The target was the DUF5580 domain-containing protein from Callorhinchus milii.

Target sequence: MKDKNHNSGVDNPSRGGKVLKIPGKIRRLESESMMEQDKESKLQEKNWIDRFTRLERALHLLDNRTAGGLYQCEARRVINNYNLIHHLNLRPQKIQEALDQFQSNGKVIVEPILQYLKEL

Starting minibinder sequence: SLKEKELIKIVDEFVDKTIKVLKKEGNEEDVKEVKNLWKKGKKVAKEAGLPLNAEFYINIFEMIVLEAGGEDEEIYELLDEYKEKLKKYA

The predicted pose of the binder on its target:
């Protein structure tokens, strides 16, 4: 029994925001005959997105509990932990750039940090 | 190192299983496995010649609390107590 079987959130729970809802699969290869490589790439991307979503939820929860007063060192610690344990492959320089770029008076602005880290 | 990679894998399993148990989605066997994974992680860390990194385990517990603690203030207080206790070993 392993992590693979998904856990929580299944298909887009919190991200139901809107970005994804629409099954992109339909947009491009709606037919069932997707190329095997294309399916493998989409599965890998989905797995990464699911793991990154765990970081997003954690950081937002912490931000809410501090009423938006989350210090940079605290945010860095959480991001580094999720990066290491869940294999997000975020570069240390990119993490530092996000934390430095999106802060006010030493307190981080969580949403743009997460958006920056999510992009390539 | 290979031992560090093994430890990270054990911790990853520990986190996921503990979250499952805390969300009341686990059974008695899952609880026993959580305890086994904790012991195994400590053993691997000692075998690697690395001191048990208190900060590392605090970080793992924090991840568990953030993902499974919900709004239960007592579990956040427990996290804070662990942080204080483990400073003595760092």
């Amino acid at each position: 029994m392993k992590d693979k079987n998904h856990n929580s959130g299944v298909d887009n729970p919190s991200r139901g925001g809107k970005v994804l809802k629409i099954p992109g699969k339909i947009r491009r290869l709606e037919s069932e005959s997707m190329m095997e490589q294309d399916k493998e790439s989409k599965l890998q991307e989905k797995n990464w997105i699911d793991r990154f979503t765990r970081l997003e939820r954690a950081l937002h929860l912490l931000d809410n509990r501090t009423a938006g007063g989350l210090y940079q060192c605290e945010a860095r610690r959480v991001i580094n932990n999720y990066n290491l344990i869940h294999h997000l492959n975020l570069r240390p320089q990119k993490i530092q750039e996000a934390l430095d770029q999106f802060q006010s008076n030493g307190k981080v602005i969580v949403e743009p940090i997460l958006q920056y880290l999510k992009e390539l | 190192s290979l031992k560090e990679k093994e430890l990270i894998k054990i911790v990853d399993e520990f986190v996921d299983k503990t979250i499952k148990v805390l969300k009341k989605e686990g059974n008695e066997e899952d609880v026993k496995e959580v305890k086994n994974l904790w012991k195994k992680g400590k053993k691997v860390a000692k075998e690697a010649g690395l001191p048990l990194n208190a900060e590392f385990y605090i970080n793992i517990f924090e991840m568990i609390v953030l993902e499974a603690g919900g709004e239960d203030e007592e579990i956040y207080e427990l996290l804070d107590e662990y942080k204080e206790k483990l400073k003595k070993y760092a």

All structures and effects described here were computed by a structure prediction model, and real binding may differ.

## Round 1: Positions 8 and 19

Changing binder isoleucine 8 to methionine and isoleucine 19 to valine, both in helix 1, was expected to enhance affinity, and the pair was kept. Ile8 had rested against target Leu84 and His87, whereas Met8 touched only Leu84. Val19 gave up a marginal contact with target Arg54. These contacts did not explain the gain.

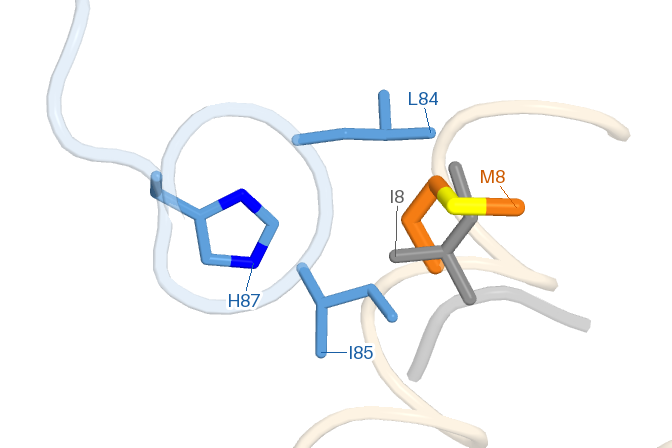
Isoleucine 8 to methionine, with the old side chain in gray, the new one in orange, and target Leu84, Ile85 and His87 in blue. Here and below, any dashes link polar atoms that lie close in one sampled model; the description keeps to bonds found in a majority of the models.

## Round 2: Positions 62 and 73

With glutamate 62 changed to asparagine and glutamate 73 to threonine, predicted binding was greatly reduced, so neither was retained. Glu62 in helix 3 had formed a salt bridge with target Arg77, and Glu73 in helix 4 another with target Arg65. The variant could not be placed reliably, plausibly because neutral side chains could no longer balance those arginines.

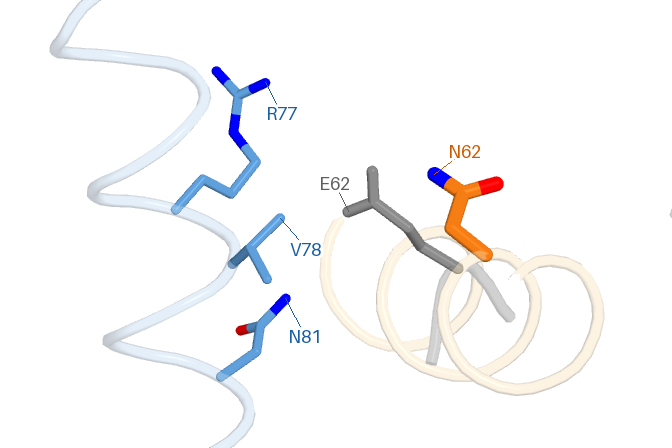
Glutamate 62 to asparagine, beside target Arg77, Val78 and Asn81.

## Round 3: Positions 12 and 67

The substitutions aspartate 12 to tyrosine and glutamate 67 to asparagine had a strongly negative predicted effect and were dropped. Asp12 in helix 1 had paired with target Arg51, touched Ile85 and hydrogen-bonded to His86. Glu67 in helix 3 had made a salt bridge to target Arg54 and hydrogen bonds to Tyr82 and His86. No dependable complex emerged, perhaps because this polar network had lost both carboxylates.

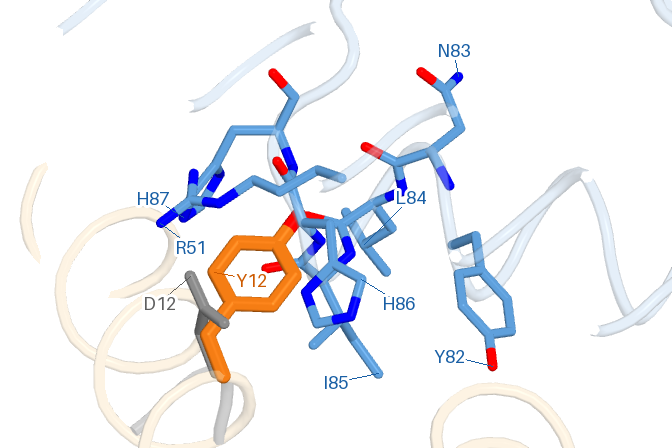
Aspartate 12 to tyrosine, overlaid on the earlier pose near target Arg51, Ile85 and His86.

## Round 4: Position 63

Changing methionine 63 to arginine was predicted to impair binding severely, and methionine stayed. From helix 3, it had nestled among target Asn81, Tyr82, Ile85 and His86. Arginine is also long and flexible, but its charge is costly to bury, which probably accounted for the loss of a well-defined complex.

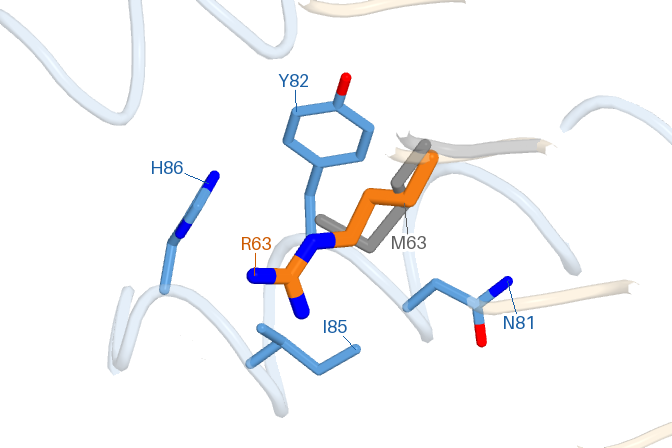
Methionine 63 to arginine, superimposed on the earlier pose among target Asn81, Tyr82, Ile85 and His86.

## Round 5: Positions 16 and 77

Aspartate 16 to asparagine and glutamate 77 to alanine left predicted binding essentially unchanged, and the best design so far stood. In helix 1, the salt bridge from Asp16 to target Arg54 became a hydrogen bond, apparently an adequate replacement. In helix 4, Ala77 lost only a glancing contact with target Arg65.

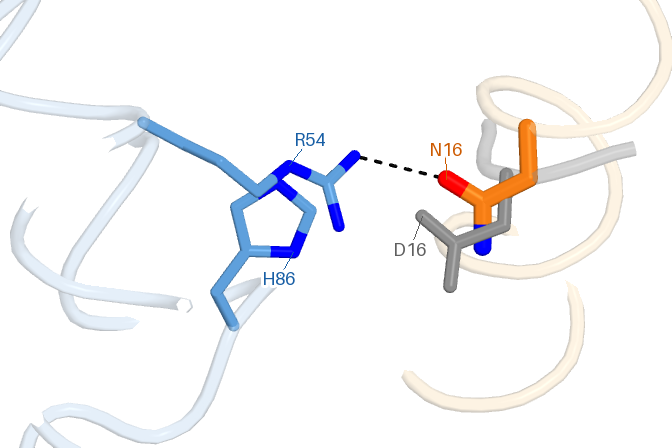
Aspartate 16 to asparagine, with target Arg54 and His86.

## Round 6: Positions 8 and 76

A variant changing methionine 8 to lysine and tyrosine 76 to leucine was far less likely to bind, by the model, and was set aside. Met8 had lain against target Leu84, and Tyr76 in helix 4 against target Arg65. The new arrangement was uncertain. Either a charge near the target leucine or the loss of an aromatic face beside the arginine could have been responsible.

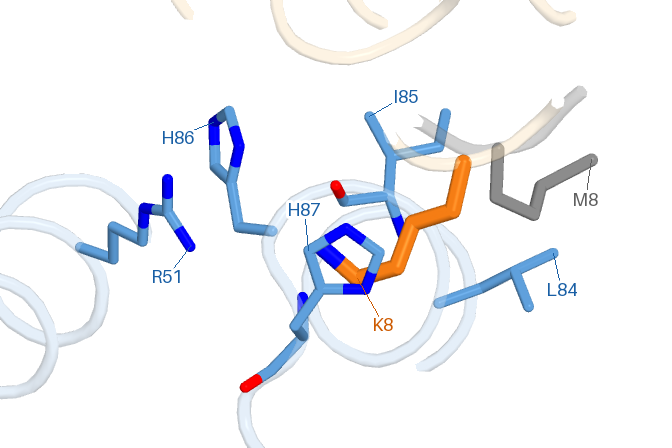
Methionine 8 to lysine, laid over the earlier pose near target Leu84, Ile85 and His87.

## Round 7: Positions 16 and 70

Aspartate 16 to lysine, together with glycine 70 to phenylalanine, was expected to reduce affinity sharply, and both were discarded. Asp16 had paired with target Arg54, while Gly70, in a binder loop, had grazed target Leu61. The model found no convincing fit. Lysine may have repelled the arginine, or phenylalanine may have strained a loop that needed glycine's flexibility.

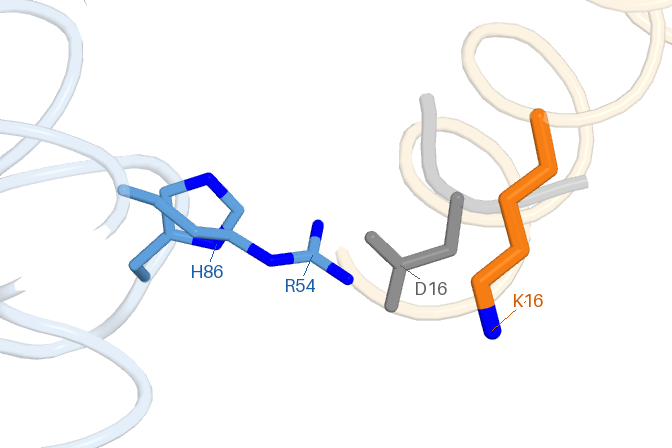
Aspartate 16 to lysine, near target Arg54 and His86.

## Round 8: Position 59

For asparagine 59 to tyrosine, the predicted effect was strongly negative, and asparagine remained. This helix 3 residue had touched target Arg77 and Asn81 and hydrogen-bonded to the latter. With tyrosine the binder had no secure placement, suggesting that the large ring could not reproduce the close fit of the small amide.

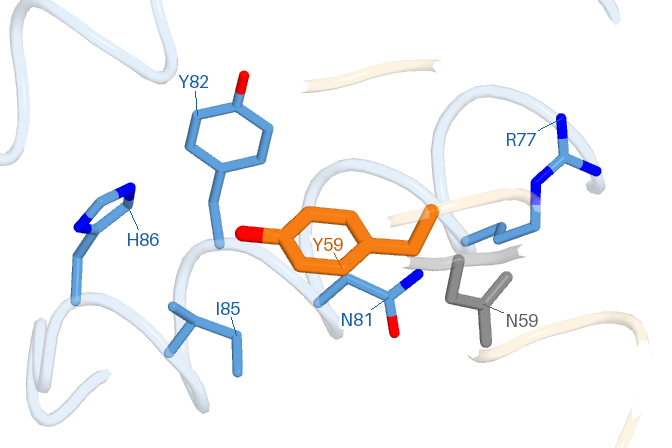
Asparagine 59 to tyrosine, shown with target Arg77, Asn81 and Ile85.

## Round 9: Positions 12 and 63

Changing aspartate 12 to threonine and methionine 63 to tryptophan greatly reduced predicted binding, and neither went forward. The complex was too uncertain to assign new contacts. Threonine lacked the charge with which Asp12 had engaged target Arg51, and rigid tryptophan may have overfilled the space Met63 occupied beside target Tyr82 and Ile85.

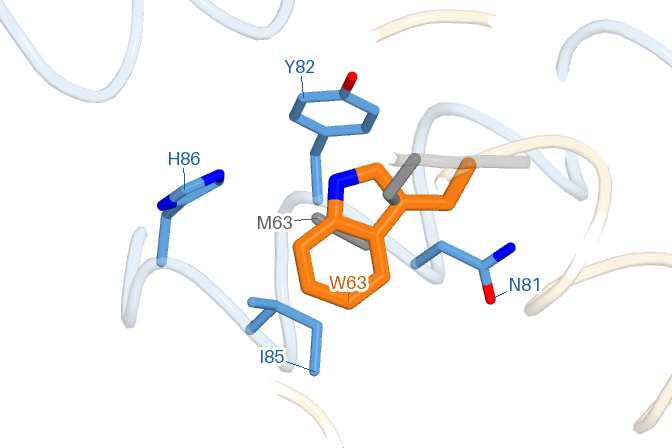
Methionine 63 to tryptophan, among target Asn81, Tyr82, Ile85 and His86.

## Round 10: Positions 12 and 59

Aspartate 12 to leucine and asparagine 59 to tyrosine were predicted to impair binding heavily and were not adopted. The original residues had made polar links to target Arg51, His86 and Asn81, and no reliable arrangement replaced them. Since Tyr59 alone had already caused a large predicted loss, this round revealed little about Leu12.

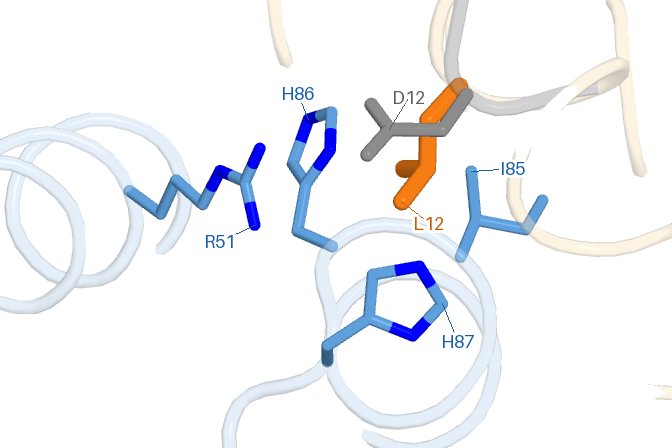
Aspartate 12 to leucine, overlaid on the earlier pose beside target Arg51, Ile85 and His86.

## Round 11: Positions 52 and 66

With leucine 52 changed to aspartate and leucine 66 to phenylalanine, the design was much less likely to bind, by the model, so both leucines stayed. Leu66 in helix 3 had fitted against a nonpolar patch of target Ala58, Leu62 and Val78, while Leu52, in a loop, had no lasting target contact. The variant's position was unresolved. Phenylalanine may have crowded the patch, or aspartate may have disturbed the binder's fold.

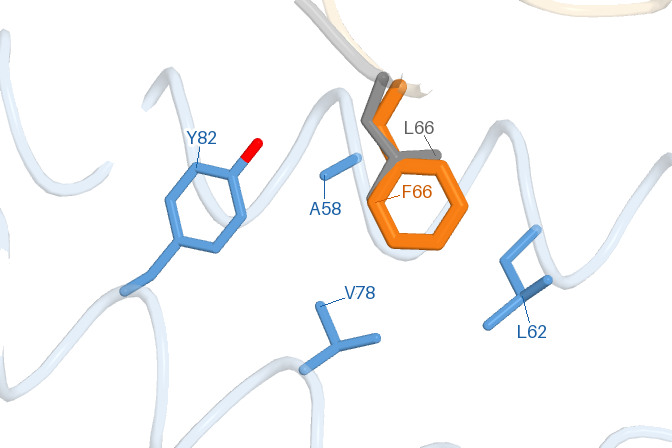
Leucine 66 to phenylalanine, with target Ala58, Leu62, Val78 and Tyr82.

## Round 12: Position 41

The single substitution glycine 41 to alanine was predicted to improve binding and became part of the best design so far. Neither residue made steady contact with the target from this site in helix 2, although binder Asp12 gained packing against target His86. Alanine favors a helix more than glycine does, so the benefit may have come from a steadier binder.

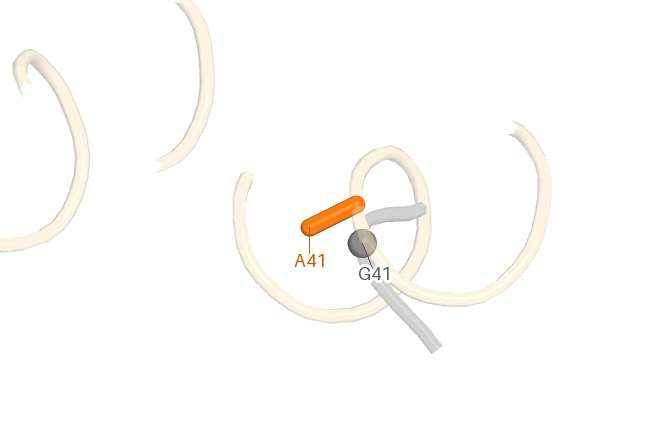
Glycine 41 to alanine, with no target residue near enough to be drawn.

## Round 13: Positions 59 and 66

Asparagine 59 to arginine and leucine 66 to isoleucine were expected to reduce affinity greatly, and the pair was rejected. Asn59 had hydrogen-bonded to target Asn81, and Leu66 had covered target Ala58, Leu62 and Val78. The model could not settle on a complex. Arginine may have been too bulky or been repelled by target Arg77, while isoleucine, branched nearer the backbone, may have fitted poorly.

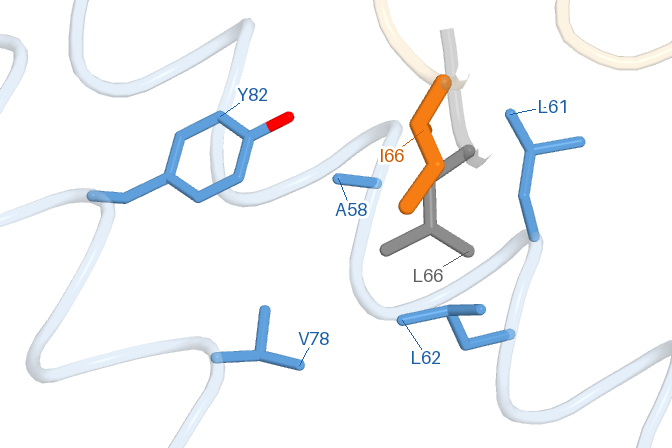
Leucine 66 to isoleucine, beside target Ala58, Leu61, Leu62 and Val78.

## Round 14: Positions 12 and 15

Changing aspartate 12 to tyrosine and valine 15 to threonine had a large negative predicted effect, leaving the best design so far in place. No trustworthy placement was found. Val15 in helix 1 had only brushed target Arg54, so losing the links from Asp12 to target Arg51 and His86 seemed the likelier cause, although Asp12 was never changed alone.

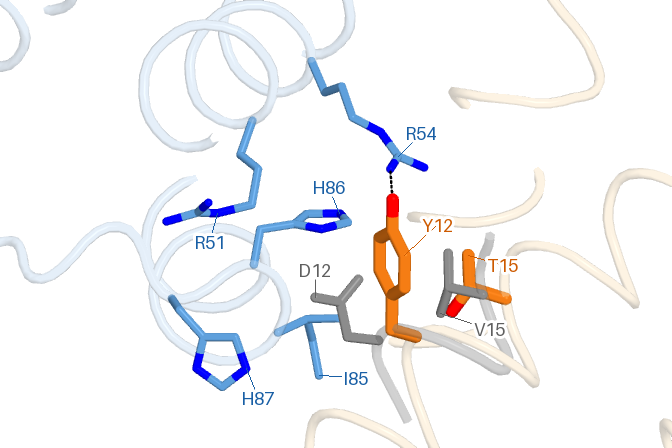
Aspartate 12 to tyrosine and valine 15 to threonine, near target Arg51, Arg54, Ile85 and His86.

## Round 15: Positions 15 and 83

After valine 15 was changed to isoleucine and lysine 83 to arginine, predicted binding was improved, and both were carried forward. The larger Ile15 reached the nonpolar side chain of target Ile85. Arg83 in helix 4 remained a positive charge near target Arg77 but now also packed against it, as flat guanidinium groups can despite their like charges. Either contact could have contributed.

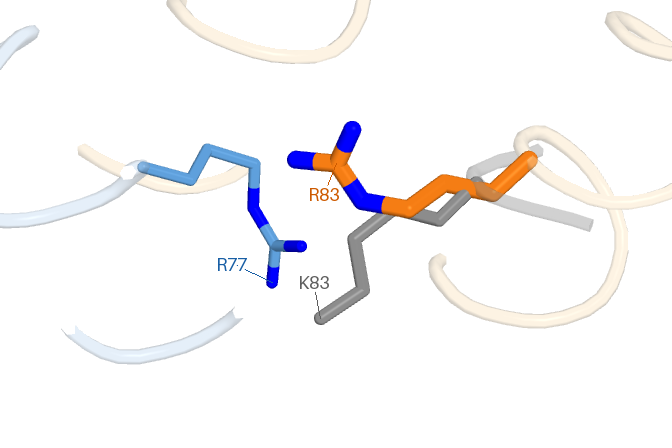
Lysine 83 to arginine, next to target Arg77.

## Round 16: Positions 8 and 76

Methionine 8 to isoleucine, a return to the starting residue, and tyrosine 76 to tryptophan were expected to enhance affinity and were retained. Trp76 preserved the contact with target Arg65 and extended to Leu61, plausibly through its broader ring. Met8 had by then touched target Leu84 and Ile85, whereas Ile8 made no persistent contact.

The binder also shifted. In helix 1, Val11 and Asp12 left target Ile85, and Asp12 lost its hydrogen bond to target His86. From helix 2, Lys40 took over both partners, and Glu33 formed a salt bridge with target Arg54. The gain could not be assigned to either substitution alone.

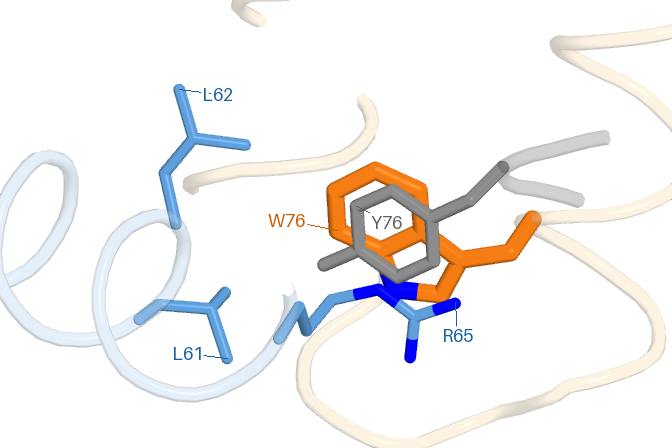
Tyrosine 76 to tryptophan, with target Leu61, Leu62 and Arg65.

## What the predictions favored

The best design overall came from round 16 and differed from the start by Ile15, Val19, Ala41, Trp76 and Arg83. Its predicted binding was greatly improved, and its interface was modelled with confidence.

Final sequence: SLKEKELIKIVDEFIDKTVKVLKKEGNEEDVKEVKNLWKKAKKVAKEAGLPLNAEFYINIFEMIVLEAGGEDEEIWELLDEYREKLKKYA

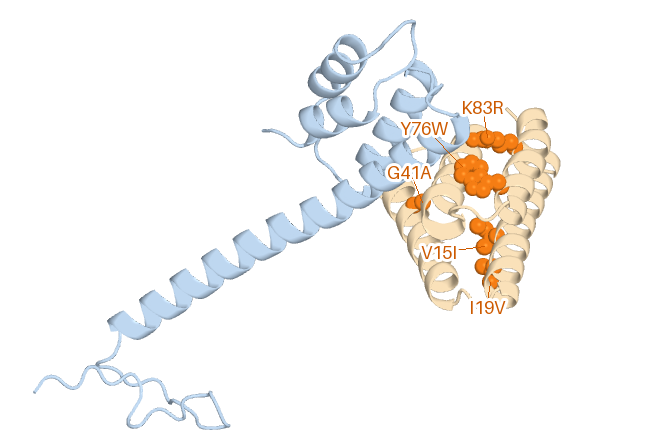
The final complex, with the target in pale blue, the binder in pale orange and side chains that differ from the start as orange spheres.

The predictions favored a nonpolar center on binder helix 3, with Ile60 and Met63 against target Ile85, Met63 also against Tyr82, and Leu66 on target Ala58, Leu61 and Val78. Around it, the acidic binder residues Glu62, Glu67 and Glu73 met target Arg77, Arg54 and Arg65, respectively. A small amide at binder position 59 suited target Asn81, and a broad aromatic ring at 76 suited target Leu61 and Arg65. Helix 2, perhaps steadied by Ala41, completed the interface through Glu33, Lys40 and Val44.

The clearest things to avoid, by the model, were arginine at binder position 63 and tyrosine at 59. Removing the acids at 12, 62, 67 or 73, placing lysine at 16, or reshaping Leu66 also accompanied large predicted losses, though each was tested only alongside another substitution.